# Shaping a nanobody against the sulfurtransferase TusA

The starting design is a 119-residue nanobody set against a mostly helical face of TusA, a sulfurtransferase from Moraxellaceae. All structures and binding outcomes here are computer predictions, not measurements.

Target sequence: MSQNTEQADKQTYEQTPNHTLDTKGLICPEPVMLLHKTIRKAAGGECIEVLATDPATTRDIPNFCRHLGHTLSLEQTLEDGSYRYLIIKKN

Starting nanobody: QVKLEESGGGLVQAGRSLRLSCAASEHLDNMDFLGWFRQAPGKERESVAVIIVDSGFTSYADSVKGRFTISRDNAKKTLYLQMNSLKPEDTAVYYCAALKDDGSDDDSWGQGTQVTVSS

Residues are numbered sequentially along each chain, without an antibody numbering scheme. The binder's CDR2 loop covers a largely nonpolar patch: Val50, Ile52, Ser55 and Phe57 lie against target residues including Pro29, Met33, Phe64 and Leu68. In CDR1, Phe33 rests on the target's Met33, His36 and Lys37. The binder's Asp32 and its CDR3 residue Asp101 both form salt bridges with target Arg40.

Each variant is made from the best design so far and compared with it.

## F33V, I52S, F57V and S59M

What happens when three nonpolar side chains shrink and a serine grows? Binder Phe33 touches target Met33, His36 and Lys37, while binder Ile52 and Phe57 share target Phe64. Binder Ser59 hydrogen-bonds to target Asp60.

The modelled interaction gets much weaker, and no reliable pose emerges. Lost nonpolar surface is a likely cause, though the four effects cannot be separated.

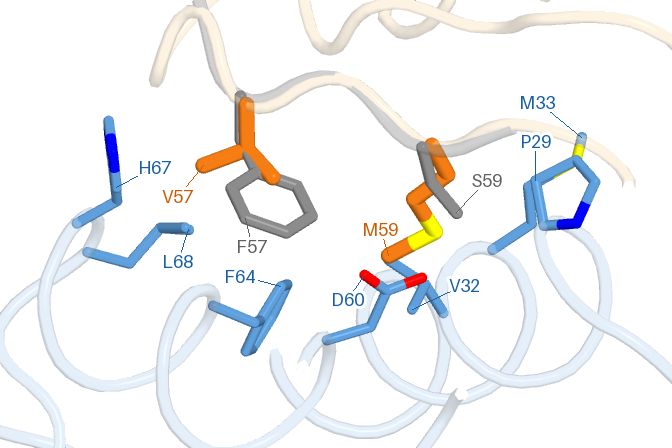
S59M and F57V on the earlier pose near target Asp60 and Phe64, with old side chains gray, new ones orange and target residues blue. These views use one predicted model apiece and draw its polar contacts as dashes; the text follows the consensus of the predictions, so the two can differ.

## S55E, F57R, S59G and L99V

How does CDR2 respond to new charges? Binder Ser55 lies on target Leu68, and Phe57 spans target Val32, Asp60, Asn63, Phe64 and His67. Binder Ser59 meets target Pro29 and Asp60, and Leu99 grazes target Met33.

The set is computed to be highly unfavorable, leaving the binder's placement uncertain. Charged groups may be costly to bury against leucine and phenylalanine.

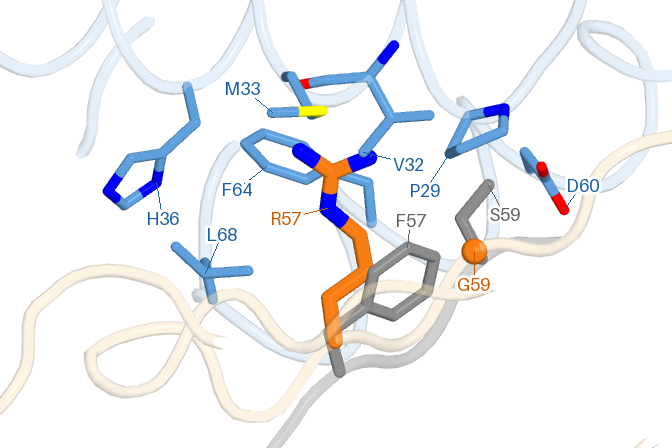
F57R and S59G on the earlier pose, with target Pro29, Asp60 and Phe64.

## S104G and D106Y

What comes of changing two CDR3 residues? Neither Ser104 nor Asp106 has a lasting contact with the target.

The pair is expected to reduce affinity. The Gly104 backbone hydrogen-bonds to target Lys37 and Tyr106 reaches target Met33, but binder Asp101 no longer lies against target Arg40. The loop may rearrange at a cost the added contacts do not repay.

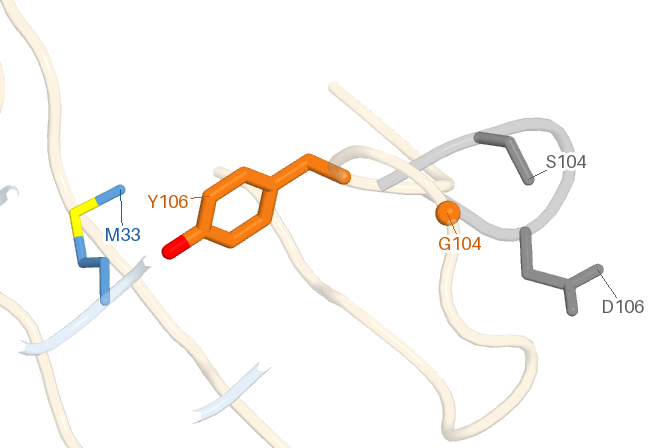
S104G and D106Y with target Met33, the old binder overlaid on the new pose.

## L99Q, K100S, D101P and D105E

What does a broader rewrite of CDR3 do? Binder Leu99 brushes target Met33 and Asp101 pairs with target Arg40, while Lys100 and Asp105 have no stable contacts.

Predicted affinity is essentially unchanged, and the starting design stays. Gln99 meets target Lys37, and the Pro101 backbone hydrogen-bonds to target Arg40. Binder Asp32 gains contacts as Phe33 and Ser59 lose some, so gains and losses may cancel.

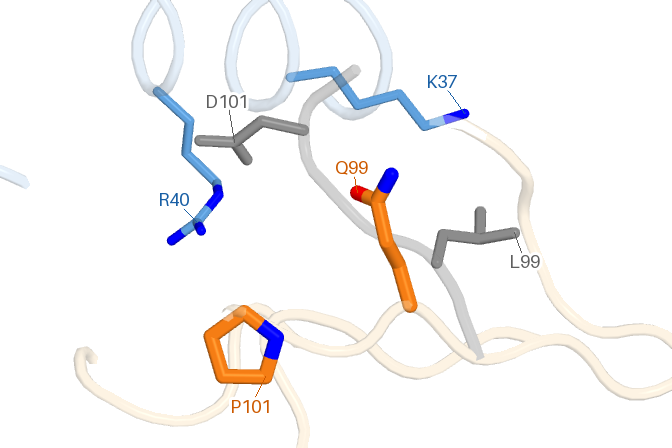
D101P and L99Q with target Lys37 and Arg40, the old binder overlaid on the new pose.

## I52R and D54N

How does a more positive CDR2 fare? Binder Ile52 sits against target His36 and Phe64, and Asp54 lightly touches target His36 and Leu68.

The modelled interaction weakens sharply, with no dependable binding arrangement. Arginine probably suits this nonpolar spot poorly, and the pair also adds net positive charge near target Arg40.

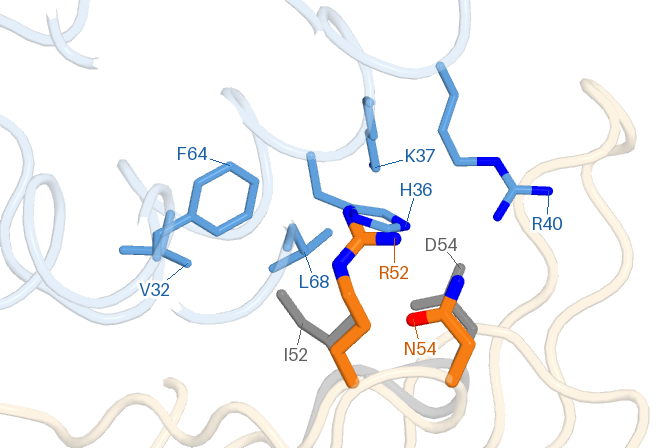
I52R and D54N on the earlier pose, with target His36, Arg40 and Phe64.

## I52L and S59T

What do two conservative substitutions bring? Binder Ile52 contacts target His36 and Phe64, while Ser59 touches target Pro29 and hydrogen-bonds to target Asp60.

Together they are computed to be unfavorable. Leu52 adds target Val32, and Thr59 keeps the hydrogen bond but leaves target Pro29. Binder Phe33 also loses target Lys37, suggesting that small changes in branching shift the wider fit.

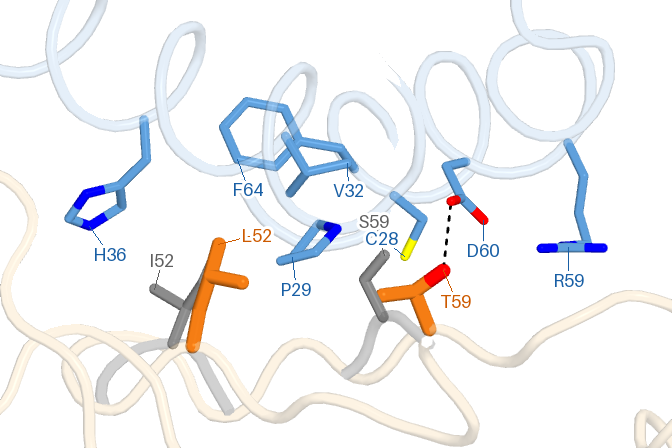
S59T and I52L with target Pro29, Val32, Asp60 and Phe64.

## F33Y, F57K, L99P and D101T

What follows from changes in all three loops? Binder Phe33 and Leu99 share target Met33, Phe57 covers target Phe64 and its neighbors, and Asp101 bridges to target Arg40.

Affinity is expected to fall steeply, and no trustworthy pose is found. Replacing the broad ring at 57 with a charged chain is one plausible cause among the four.

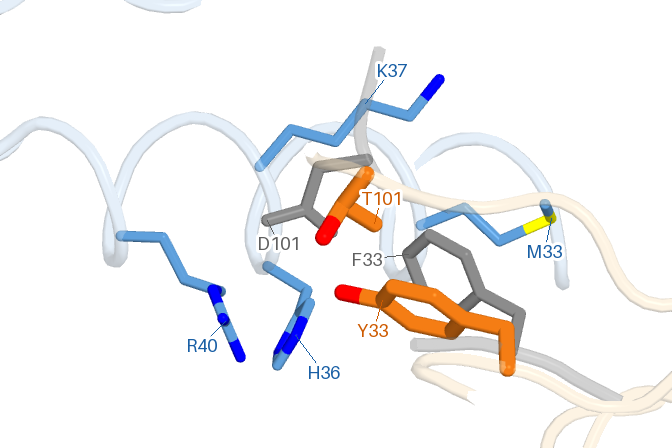
F33Y and D101T on the earlier pose, with target Met33, His36 and Arg40.

## F33E and V50D

What if two nonpolar residues become acids? Binder Phe33 lies on target Met33, His36 and Lys37, and Val50 on target Pro29 and Met33.

This is computed to be strongly unfavorable, and the binder finds no settled position. Although target Lys37 is nearby, both carboxylates would probably have to shed water against a methionine, which offers no compensating charge.

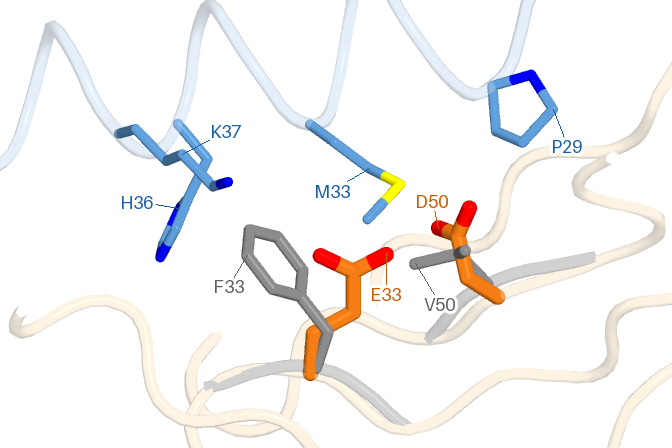
F33E and V50D on the earlier pose, with target Pro29, Met33 and Lys37.

## F57T

What does threonine do at position 57? The binder's phenylalanine there reaches target Val32, Asp60, Asn63, Phe64 and His67.

The modelled interaction becomes far weaker and yields no credible pose. This single substitution shows that losing Phe57 is enough to undo the predicted complex, probably because a small polar residue cannot cover the same surface. It may also account for the earlier variants that replace this ring.

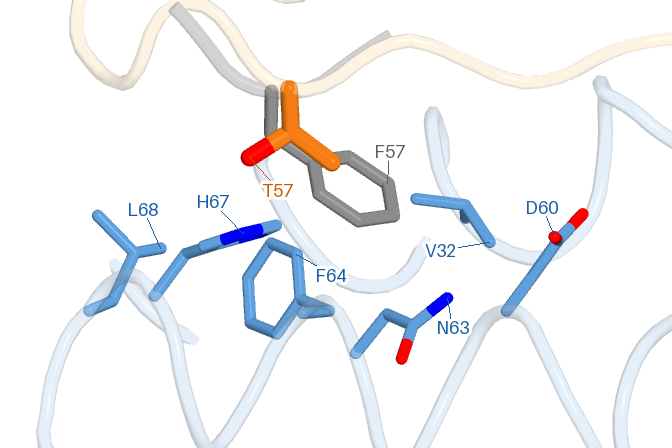
F57T with target Val32, Asp60, Phe64 and His67.

## D32Y, F33P, I52L and L99E

What happens when an acid moves from CDR1 to CDR3 and two nonpolar residues change shape? Binder Asp32 pairs with target Arg40, Phe33 and Ile52 share target His36, and Leu99 skims target Met33.

The combination is expected to reduce affinity. Tyr32 lies on target His36 and Arg40 without the salt bridge, while Glu99 forms one with target Lys37. Leu52 keeps its partners, but Pro33 loses target His36. The contacts do not single out a cause.

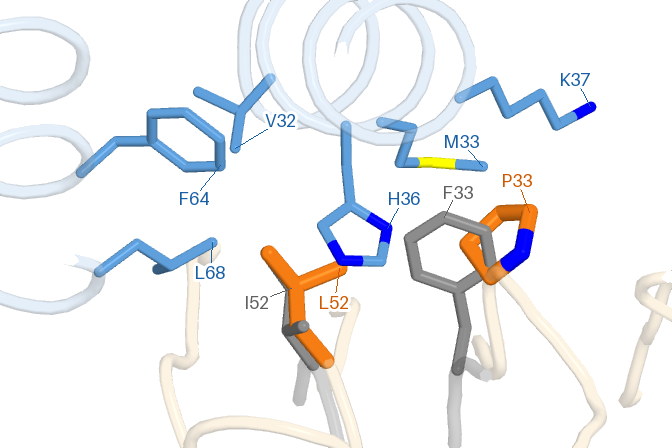
I52L and F33P with target Met33, His36, Lys37 and Phe64.

## D54E and D101E

What changes when two acids each gain a carbon? Binder Asp54 only grazes target His36 and Leu68, while Asp101 forms a salt bridge with target Arg40.

The modelled interaction gets stronger, making this the best design so far. Both glutamates pair with target Arg40, with Glu54 also resting on target His36 and Glu101 on target Lys37. Extra reach likely helps, though neither substitution is tested alone.

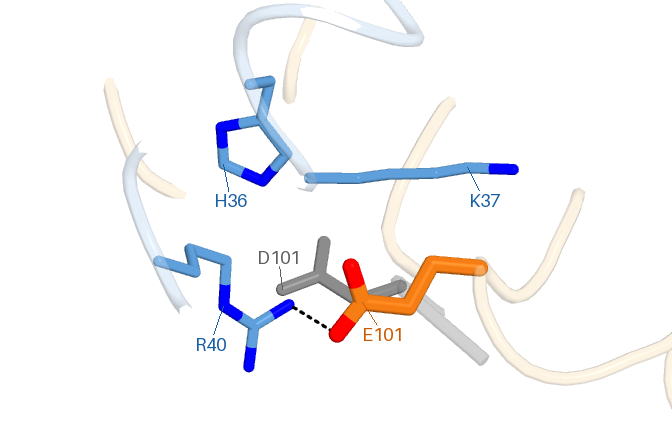
D101E with target His36, Lys37 and Arg40.

## E54Q and S59F

What comes of neutralizing an acid and adding a ring? Binder Glu54 contacts target His36 and Arg40. Binder Ser59 touches target Pro29 and Val32 and hydrogen-bonds to target Asp60.

A large drop in affinity is expected. Gln54 holds no lasting contact. Phe59 settles on target Val32, Asp60 and Phe64, while binder Phe57 loses target Val32 and Phe64. The rings seem to compete for one site, and the missing salt bridge may add to the cost.

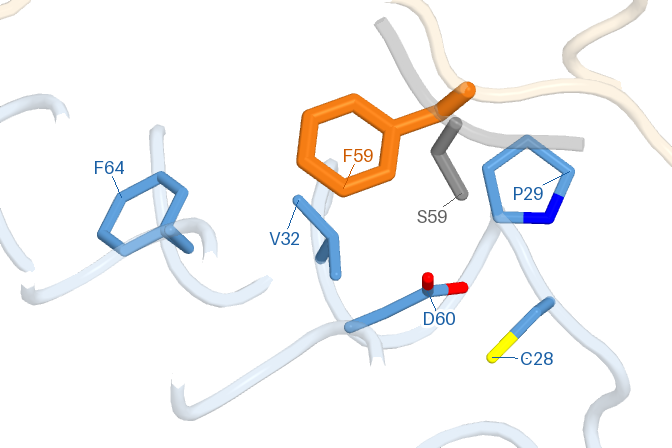
S59F with target Val32, Asp60 and Phe64.

## F33I

How does a branched aliphatic residue compare with the CDR1 ring? Binder Phe33 rests on target Met33, His36 and Lys37.

The substitution is computed to be favorable and is carried forward. Ile33 keeps all three partners. Binder Asp32 gains a hydrogen bond to target His36, and framework Phe37 reaches target Met33, though a few other contacts lapse. The more compact side chain may let its neighbors approach while still covering the methionine.

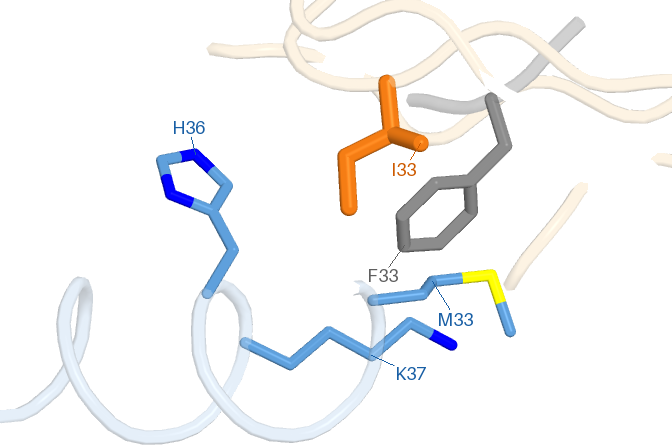
F33I with target Met33, His36 and Lys37.

## D32A, G103D, S104Y and D106E

What results from redistributing side chains around target Arg40? Binder Asp32 pairs with it and hydrogen-bonds to target His36. Binder Gly103 and Ser104 only brush the arginine, and Asp106 has no regular partner.

The set is expected to enhance affinity and becomes the best design so far. Ala32 still touches target Arg40, Asp103 makes a backbone hydrogen bond with it, and Tyr104 lies along target Arg40 and Lys41. Glu106 stays free. Closer CDR3 contact may outweigh the lost bonds, including that between binder Ser59 and target Asp60.

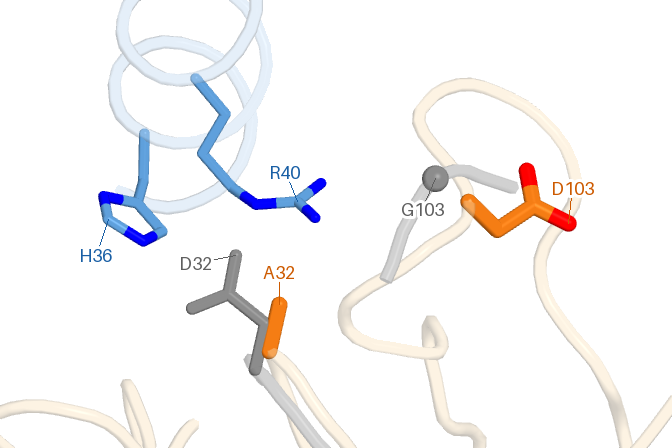
D32A and G103D with target His36 and Arg40.

## E54S and T58P

How do a shorter side chain and a proline affect CDR2? Binder Glu54 now lies on target Leu68 and pairs with target Lys90, while Thr58 has no stable target contact.

The modelled interaction gets weaker. Ser54 scarcely reaches target Leu68 and Pro58 finds no partner, although binder Ser59 regains contacts. The lost salt bridge is a likely cause, but proline could also strain the backbone.

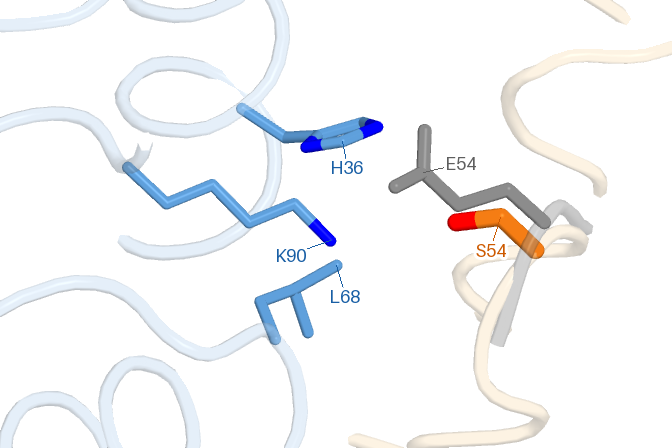
E54S with target His36, Leu68 and Lys90.

## F57D

What does an acid do at position 57? Binder Phe57 now covers target Asn63, Phe64, His67 and Leu68.

The change is computed to be severely unfavorable, with no convincing pose. Aspartate removes the ring and would put negative charge on a largely nonpolar patch near target Asp60. As with threonine, the lost surface probably matters.

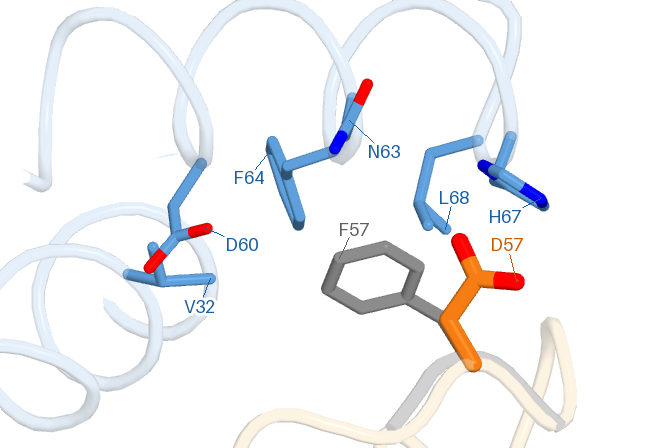
F57D on the earlier pose, with target Asp60, Phe64, His67 and Leu68.

## Y104E

How does glutamate compare with tyrosine in CDR3? Binder Tyr104 lies along target Arg40 and Lys41.

The substitution is computed to be about neutral, so tyrosine stays. Glu104 makes a backbone hydrogen bond with target Arg40 and still touches target Lys41. This basic edge apparently accepts either an aromatic or an acidic neighbor.

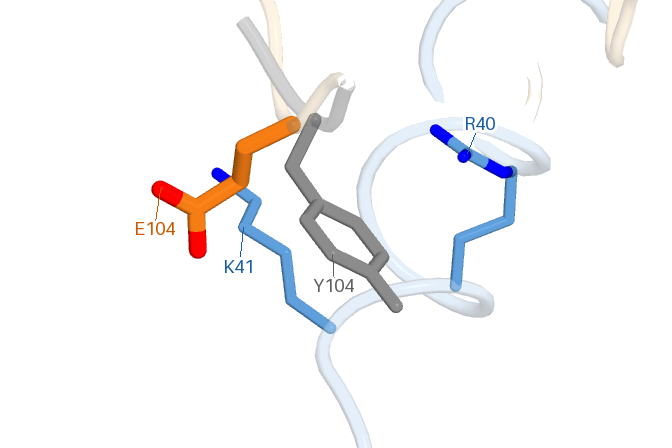
Y104E with target Arg40 and Lys41.

## I52E and D103L

What if a nonpolar site turns acidic and an acidic site turns nonpolar? Binder Ile52 touches target His36 and Phe64, and Asp103 has a backbone hydrogen bond with target Arg40.

The pair is expected to reduce affinity greatly, and the binding mode becomes uncertain. Burying glutamate against target Phe64 is the likelier problem, consistent with the variants carrying serine or arginine at 52, though D103L may contribute.

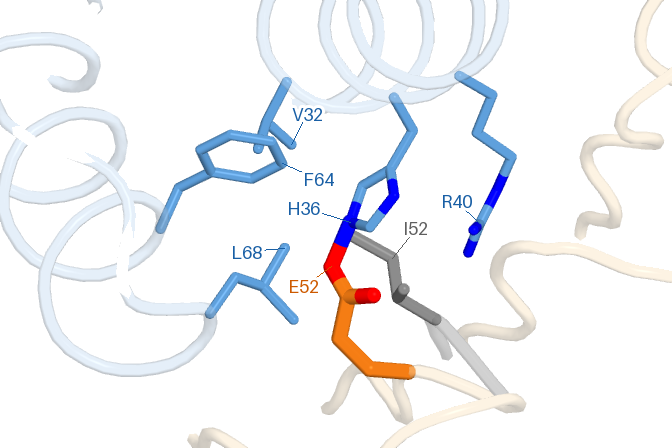
I52E with target His36, Phe64 and Leu68.

## The resulting design

The best design overall carries D32A, F33I, D54E, D101E, G103D, S104Y and D106E. Its modelled interaction is much stronger than that of the starting design, and its pose is predicted with confidence.

Final nanobody: QVKLEESGGGLVQAGRSLRLSCAASEHLDNMAILGWFRQAPGKERESVAVIIVESGFTSYADSVKGRFTISRDNAKKTLYLQMNSLKPEDTAVYYCAALKEDDYDEDSWGQGTQVTVSS

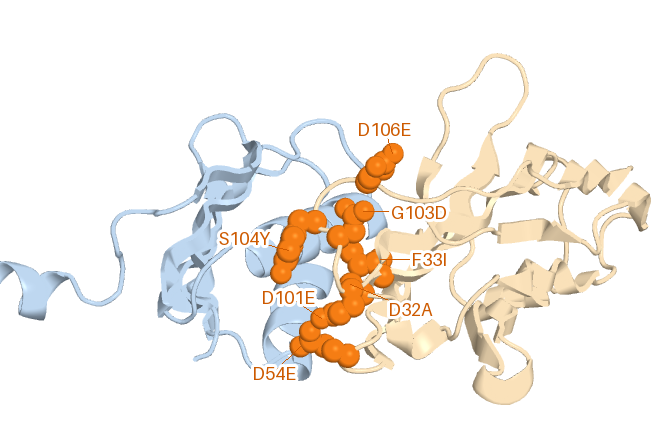
The final complex, with the target pale blue, the binder pale orange and side chains that differ from the start as orange spheres.

## What this target wants from a binder

The predictions favor a nonpolar center. The clearest requirement is binder Phe57, over target Phe64, His67 and Leu68. Beside it, binder Ile52 meets target His36 and Phe64, and Val50 covers target Pro29 and Met33. At binder position 33, isoleucine is preferred to phenylalanine. Serine appears to suit binder position 59, leaving room for Phe57.

Around that center, the predictions favor acids and hydrogen-bond partners for the target's basic residues. Binder Glu54 pairs with target Lys90, and Asp62, Asp105 and Asp107 pair with target Arg59, Lys41 and Lys37, respectively. Binder Glu101 and Asp103 hold target Arg40 through backbone hydrogen bonds, while position 104 accepts tyrosine or glutamate.

The predictions argue against replacing binder Phe57, crowding it with a second ring, removing the acid at 54, or placing charge at 33, 50 or 52. The evidence is firmest for the single substitutions at 33 and 57, since most other preferences are inferred from changes made together.